# Mutating a minibinder against a Bacteroidales LuxR-family regulatory protein

Target sequence: MAYIRLSKMEHEAAETKNLLELLSDEVRNNVISNVKEAMLAMEIERNSLTEIFPELSPSEIEIYRLVIMGKSLNEVCSILRKSESNITCQRSNIRKKLGLQSSDNLKKVLQERFNKGKNGL

Starting binder: SSRLRELLERATTLVELAEPVADYAEERRARGYSYDAAIALGFLRYLIEETPDPEDKAKIQALLDRVLR

In silico complex, binder last:
Amino acid sequence: MAYIRLSKMEHEAAETKNLLELLSDEVRNNVISNVKEAMLAMEIERNSLTEIFPELSPSEIEIYRLVIMGKSLNEVCSILRKSESNITCQRSNIRKKLGLQSSDNLKKVLQERFNKGKNGL
Amino acid sequence: SSRLRELLERATTLVELAEPVADYAEERRARGYSYDAAIALGFLRYLIEETPDPEDKAKIQALLDRVLR
Repeated sequence: MAYIRLSKMEHEAAETKNLLELLSDEVRNNVISNVKEAMLAMEIERNSLTEIFPELSPSEIEIYRLVIMGKSLNEVCSILRKSESNITCQRSNIRKKLGLQSSDNLKKVLQERFNKGKNGL
Repeated sequence: SSRLRELLERATTLVELAEPVADYAEERRARGYSYDAAIALGFLRYLIEETPDPEDKAKIQALLDRVLR
């Protein structure tokens, strides 16, 4: 969510920058508010993830986030700058830590557990 | 953290906002959350683009450079 919103704002800012460089305090406050909201949402998500998944390492939580976003194995490797072997090993460790069966879909299980934890159950 | 929220809420300028964002990026990298750090670096680049004053732009650039060090 935050990435899509920030990317859209960056595009719009580039197109209008020349017309708005002499902007009022109102536009400056909008930029500040958008970044504050995005940063706080990230902090809340991170805190929720560490509470919902206390058994996962920081690296495993990052893999979780990319899996939930629908990133492919190649994309995960590129973003985290790690080999396929490393990522596959960490995905296996996530499955072990969460007690998953071979038939379980990792993305589906992670989403279900996160939704339950986020809703305060 | 409550400290992050407090600092973000107090910020009234783009430079003031950039400081806690840079601190967050450094802290996330130190704890192994490299993806969080990358996102916060993106916010710093956005703040640089939206900052018209050259002196303030340079201050935010210095924060970005510190995180990348």

Every structure and binding effect described here is a computational prediction, not a measurement.

## Y33F and D36Y

Q: Are Y33F and D36Y likely to make the binder stickier toward the target?

A: No, likely less sticky. These loop mutations remove a hydroxyl and trade a negative charge for an aromatic ring. Neither the start nor the mutant can be placed reliably on the target, so contacts cannot explain the difference. The start remains the working design.

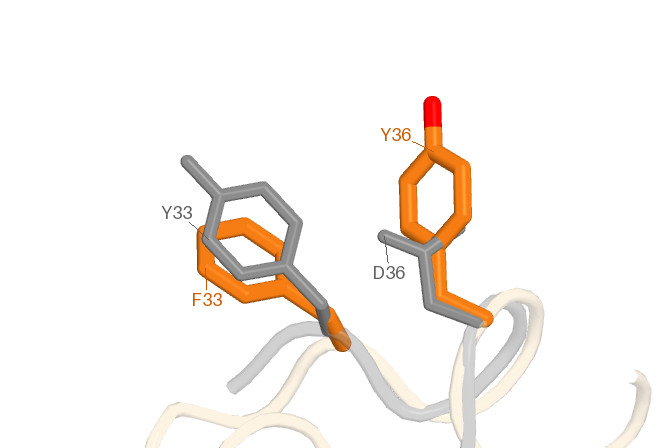
Y33F and D36Y, with old side chains gray and new ones orange; target residues, blue in the close-ups, are too distant to be drawn here. Dashes in these pictures mark polar contacts in a single prediction; only those that persist from model to model count as bonds in the text.

## T13N, S34Y and Y35Q

Q: Would you keep the mutant with T13N, S34Y and Y35Q, or drop it?

A: Drop it; predicted binding suffers. All three sit in loops, and the last two shift an aromatic ring back by one position. There is still no dependable binding arrangement from which to read a cause.

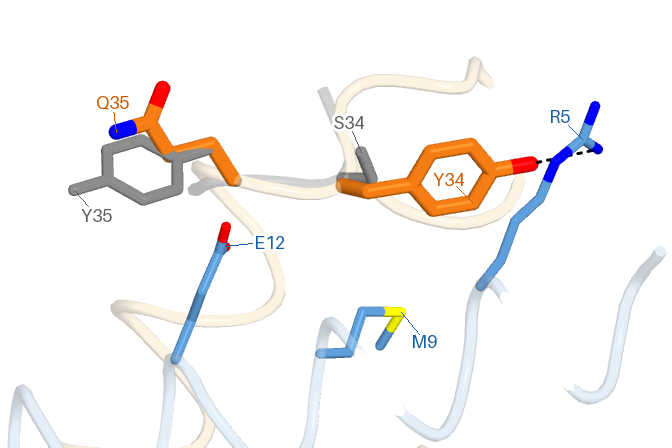
S34Y and Y35Q with target R5, M9 and E12.

## R28Q, I39Y and R69Q

Q: With R28Q, I39Y and R69Q, does the binder hold onto the target as well as before?

A: Yes, and far better in the prediction. A well-defined complex appears. Q28, on helix 2, hydrogen-bonds to target R46, which the old arginine might have repelled. Y39, on helix 3, rests against target M42, whose flexible, greasy side chain suits an aromatic ring. Q69, at the chain's end, makes no lasting contact. The credit cannot be divided, and all three enter the working design.

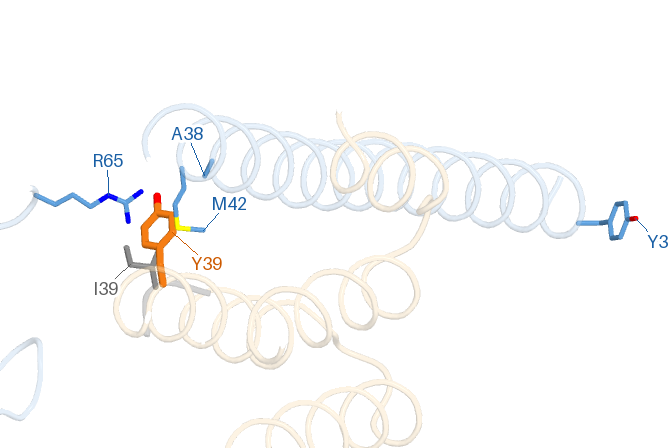
I39Y with target Y3, A38, M42 and R65.

## L8V, Y33F and Y46F

Q: Does binding survive L8V, Y33F and Y46F intact?

A: No, it is predicted to weaken sharply. On helix 1, L8 lies against target K36 and L40 and forms a backbone hydrogen bond with K36. The shorter valine keeps only the K36 packing, and binder L17 also loses touch with that lysine. Both phenylalanines preserve their tyrosines' contacts, with F33 adding target T50. That makes L8V the likeliest cause, though the missing hydroxyls may matter too.

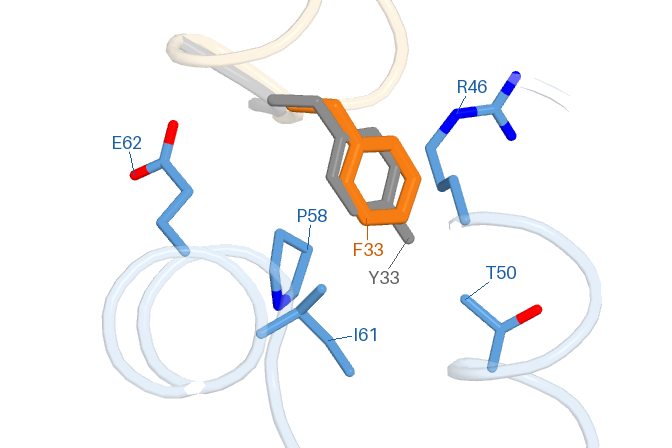
Y33F with target R46, T50, P58, I61 and E62.

## T12R and Y33R

Q: Are T12R and Y33R likely to make the binder stickier?

A: No, likely far less sticky, and the mutant has no clear position on the target. In the working design, loop residue T12 only grazes target R28 and I32, while Y33 nestles against target R46, P58 and I61. Each mutation puts a positive charge near a target arginine, so repulsion is a plausible contributor, alongside loss of the ring.

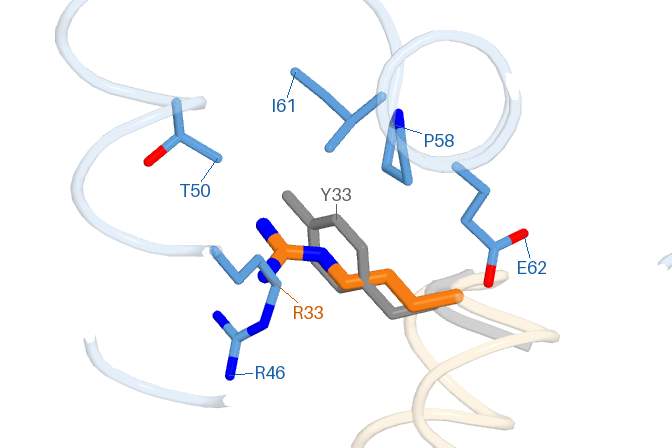
Y33R with target R46, T50, P58, I61 and E62.

## Y33H and E50R

Q: Would you keep or drop the mutant carrying Y33H and E50R?

A: Drop it; modelled binding suffers badly, and the complex becomes uncertain. Histidine offers a smaller, more polar ring to the patch around target P58 and I61. E50R reverses the charge of a helix 3 residue that leans on target V31. Either could be responsible.

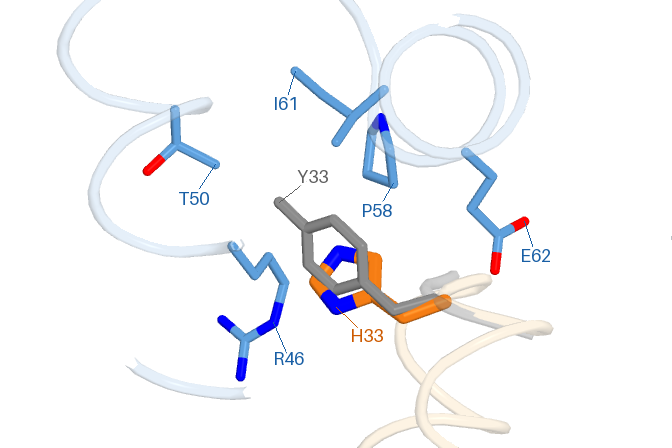
Y33H with target R46, T50, P58, I61 and E62.

## Y33S, D36N and L47I

Q: Does the binder hold on as well with Y33S, D36N and L47I?

A: No, it is expected to hold far less well, with no reliable placement. Serine is too small to cover the surface that Y33 does. D36 touches target M42 and forms salt bridges with target R46 and R65, which neutral asparagine cannot reproduce. L47, on helix 3, only brushes target V31 and V35, so the loop mutations look more suspect.

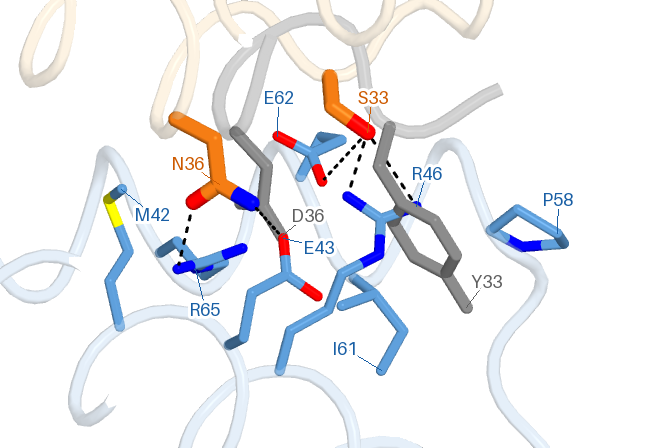
Y33S and D36N with target M42, R46, P58, I61, E62 and R65.

## A11Y, V21D and E50D

Q: Does binding come through A11Y, V21D and E50D intact?

A: No, computed binding weakens greatly, and the interface is no longer defined. A11Y adds bulk to a loop with a backbone hydrogen bond to target K36. V21D, on helix 2, puts a charge where valine meets the nonpolar target M39, which is probably costly. E50D shortens the side chain that reaches target V31.

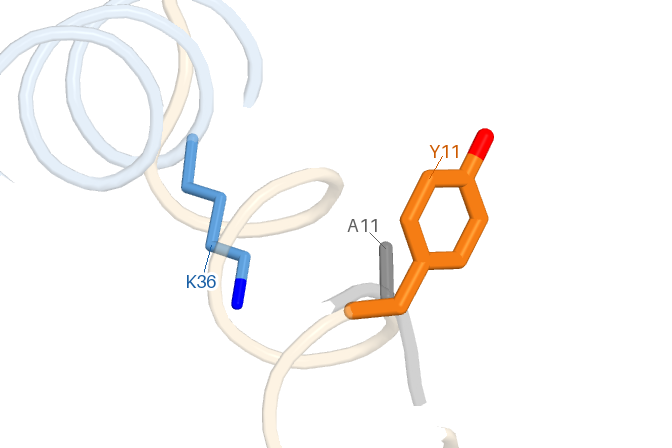
A11Y with target K36.

## L14E, V21I and Q28M

Q: Are L14E, V21I and Q28M likely to make the binder stickier?

A: No, likely much less sticky, without a trustworthy complex. All three are on helix 2. L14 fits against target R28, V31 and I32, and although glutamate could pair with the arginine, it suits the other two poorly. Isoleucine adds bulk beside target M39, and methionine gives up the polar group with which Q28 bonds to target R46.

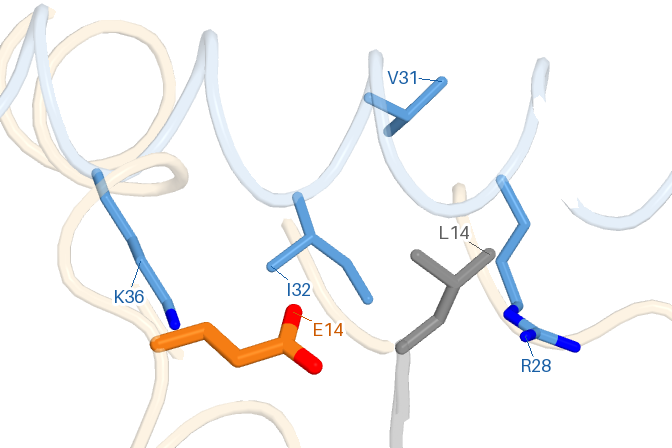
L14E with target R28, V31, I32 and K36.

## L17Y, V21E and A40W

Q: Is the mutant with L17Y, V21E and A40W one to keep or drop?

A: Drop it; predicted binding falls steeply, and its placement is unclear. L17, on helix 2, sits against target I32, V35 and K36, while V21 and helix 3's A40 both touch target M39. Large rings and an added charge may crowd and mismatch this mostly hydrophobic surface.

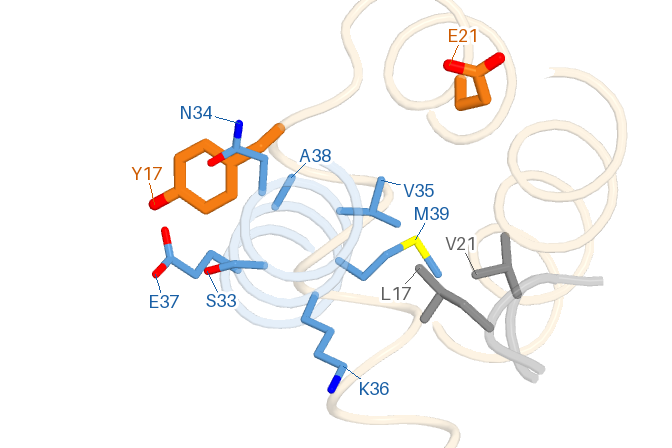
L17Y and V21E with target V35, K36, A38 and M39.

## L17F, R31A and D36N

Q: Does the binder hold on as well after L17F, R31A and D36N?

A: No, its modelled grip is far weaker, and no firm arrangement emerges. Removing helix 2's R31 should ease repulsion from target R46, but any benefit is outweighed. Phenylalanine, like tyrosine, may fit poorly at position 17 against target I32 and V35, and D36N again sacrifices the salt bridges.

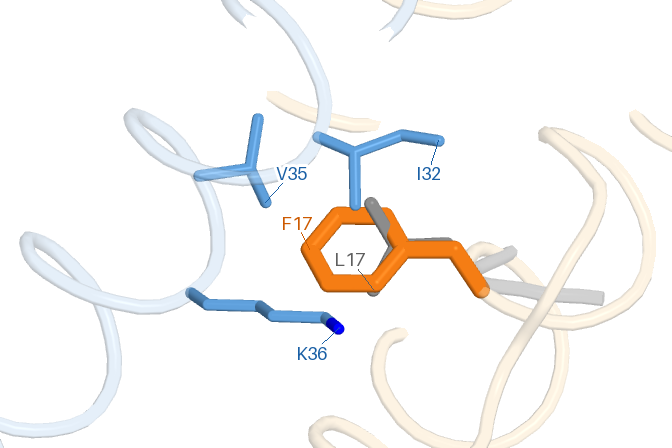
L17F with target I32, V35 and K36.

## S34T and F43Q

Q: Does binding survive S34T and F43Q intact?

A: Yes, and it is predicted to improve. In the loop, T34 keeps serine's backbone hydrogen bond to target E62 and adds a side-chain one. On helix 3, F43 touches target V35, A38 and M39, whereas Q43 touches only M39.

Elsewhere, binder S2 and Y46 gain hydrogen bonds to target E43 and N34 respectively, and D36 settles against target R46, while A11 loses its bond to target K36. The polar gains may outweigh the reduced packing. Both mutations join the working design.

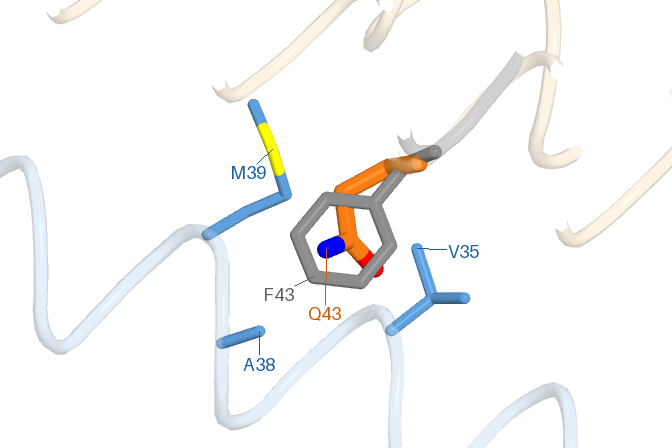
F43Q with target V35, A38 and M39.

## D36Y, A40P and L63H

Q: Are D36Y, A40P and L63H likely to make the binder stickier?

A: Yes, likely stickier. Y36 gives up aspartate's salt bridges but keeps the packing against target M42 and R46. It also lies against target E62, bonds to it through the backbone, and hydrogen-bonds to target E45. P40 extends alanine's contact with target M39 to M42. Position 63, on helix 4, has no persistent target contact before or after.

Binder A11 regains its bond, Y33 reaches target E62 and T34 reaches target L80, although T34 loses its side-chain bond and Y35 leaves target R65. D36Y also appears in the first, dropped mutant, so its value may depend on its neighbors. All three are carried forward.

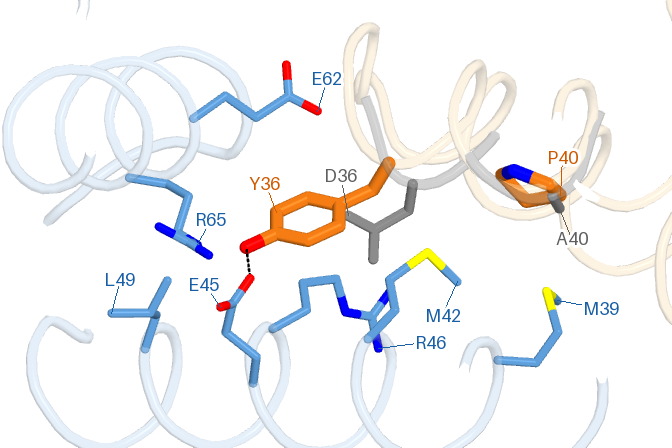
D36Y and A40P with target M39, M42, E45, R46 and E62.

## Y33I, Y35R and Q43I

Q: Would you keep or drop the mutant with Y33I, Y35R and Q43I?

A: Drop it; expected binding suffers severely, and the complex cannot be pinned down. The loop loses Y33's ring against target R46, P58, I61 and E62, and Y35's ring against target E62 and L66. Isoleucine also replaces glutamine beside target M39. Lost loop packing is a reasonable, unproven explanation.

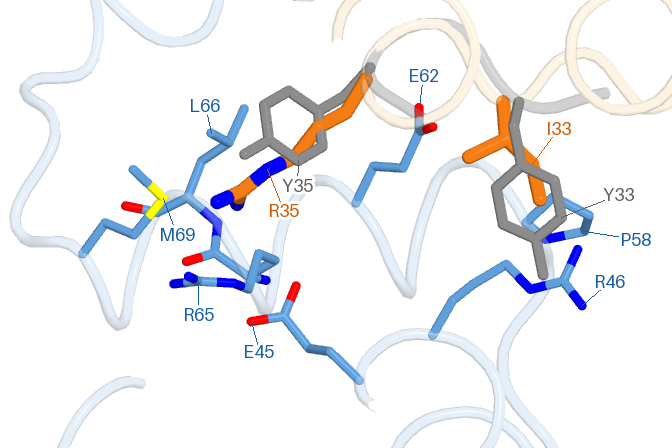
Y33I and Y35R with target R46, P58, E62, R65 and L66.

## L8N, V21F and Y35L

Q: Does the binder hold on as well with L8N, V21F and Y35L?

A: No, it is predicted to hold far less well. N8 keeps its contacts with target K36 but, like valine earlier, misses L40. L35 preserves tyrosine's contacts. F21 touches target V35 as well as M39, yet its helix 2 neighbors L14, L17 and Y24 lose target V31, V35 and M42 respectively, suggesting that the ring props the helix away. New contacts from binder Y33, T34 and Y39 do not compensate.

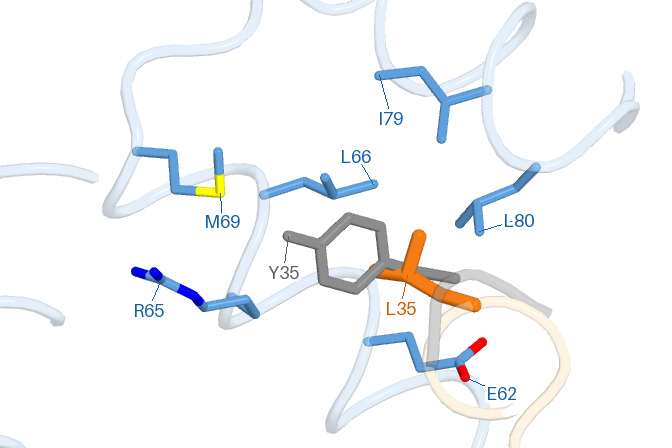
Y35L with target E62, R65, L66, M69, I79 and L80.

## S1I, E9N and Y35L

Q: Does binding survive S1I, E9N and Y35L intact?

A: Yes, it is computed to stay about the same. Position 1 makes no regular target contact, and position 9, on helix 1, only skims target K36 with either side chain. L35 again keeps the backbone bond to target E62 and the packing against E62 and L66, though binder A11's bond disappears. Leucine thus seems tolerated, pointing to L8N or V21F in the previous mutant. The working design stays as it is.

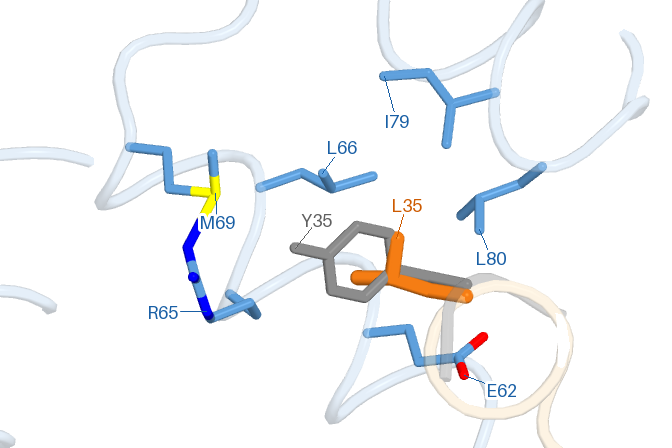
Y35L with target E62, R65, L66, M69, I79 and L80.

## Y36D and Q43I

Q: Are Y36D and Q43I likely to make the binder stickier?

A: No, likely far less sticky. Aspartate restores the salt bridges to target R46 and R65, but loses the ring's packing and its bond to target E45, and brings a negative charge near target E62. I43 and binder Y35 add contacts with target V35 and I79 respectively, while binder Y39 loses target A38 and Y46 loses its bond to target N34. Tyrosine appears the better match at 36, though Q43I may share the blame.

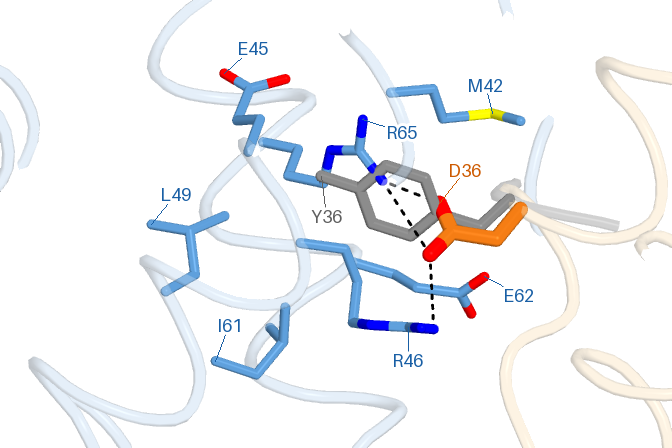
Y36D with target M42, E45, R46, E62 and R65.

## L4R and Y35F

Q: Would you keep or drop the mutant with L4R and Y35F?

A: Drop it; predicted binding suffers heavily, leaving no dependable complex. L4, on helix 1, lies against target M39, L40 and E43, a largely greasy spot for a charged side chain. Since position 35 tolerates leucine, losing its hydroxyl seems the smaller change, and L4R is the likelier cause.

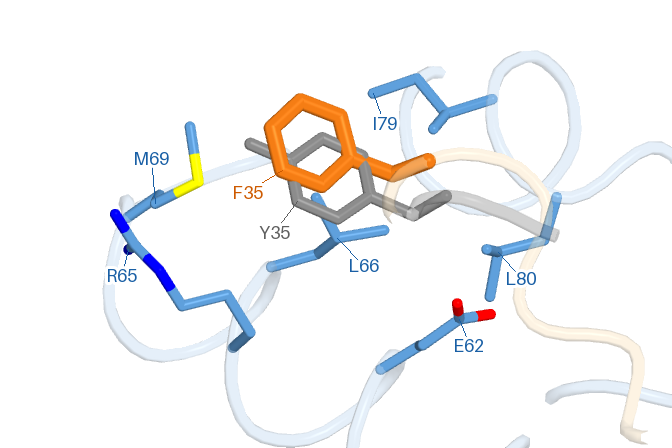
Y35F with target E62, R65, L66, M69, I79 and L80.

## The resulting design

The best design overall combines R28Q, S34T, D36Y, I39Y, A40P, F43Q, L63H and R69Q. It has a well-defined modelled interface and is predicted to bind far better than the start.

Final binder: SSRLRELLERATTLVELAEPVADYAEEQRARGYTYYAAYPLGQLRYLIEETPDPEDKAKIQAHLDRVLQ

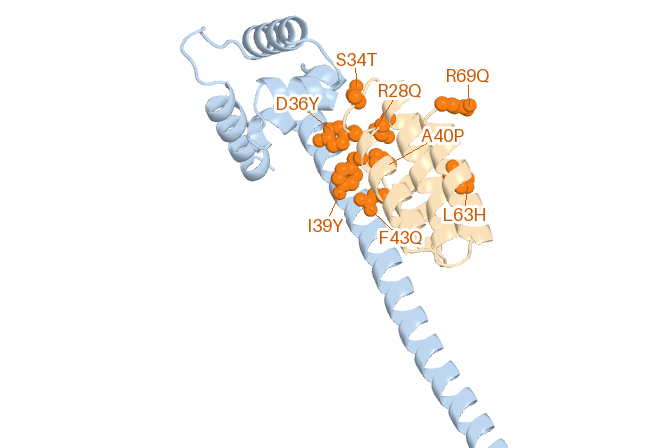
The whole final complex, with the target pale blue, the binder pale orange and side chains that differ from the start as orange spheres.

## What this target wants from a binder

The predictions favor compact hydrophobic side chains along the target helix bearing V31, I32, V35, M39 and L40. Binder L4, L8, L14, L17 and V21 supply them, supported by Y24, Y46 and L47. Around target M42 and R46, the favored design has tyrosines at 36 and 39, proline at 40 and a neutral hydrogen-bonding glutamine at 28, with another glutamine at 43 beside target M39.

The binder loop from 33 to 36 grips target E62 through backbone hydrogen bonds and packing. Tyrosine is favored at 33, against target P58 and I61, and threonine at 34, while 35 accepts tyrosine or leucine.

The predictions argue against charges at 4, 14 or 21, shorter side chains at 8, aromatic rings at 17 or 21, and replacing Y33. They also caution against trading broad packing for salt bridges at 36. Because every mutant carries several mutations, these preferences for individual positions remain inferences.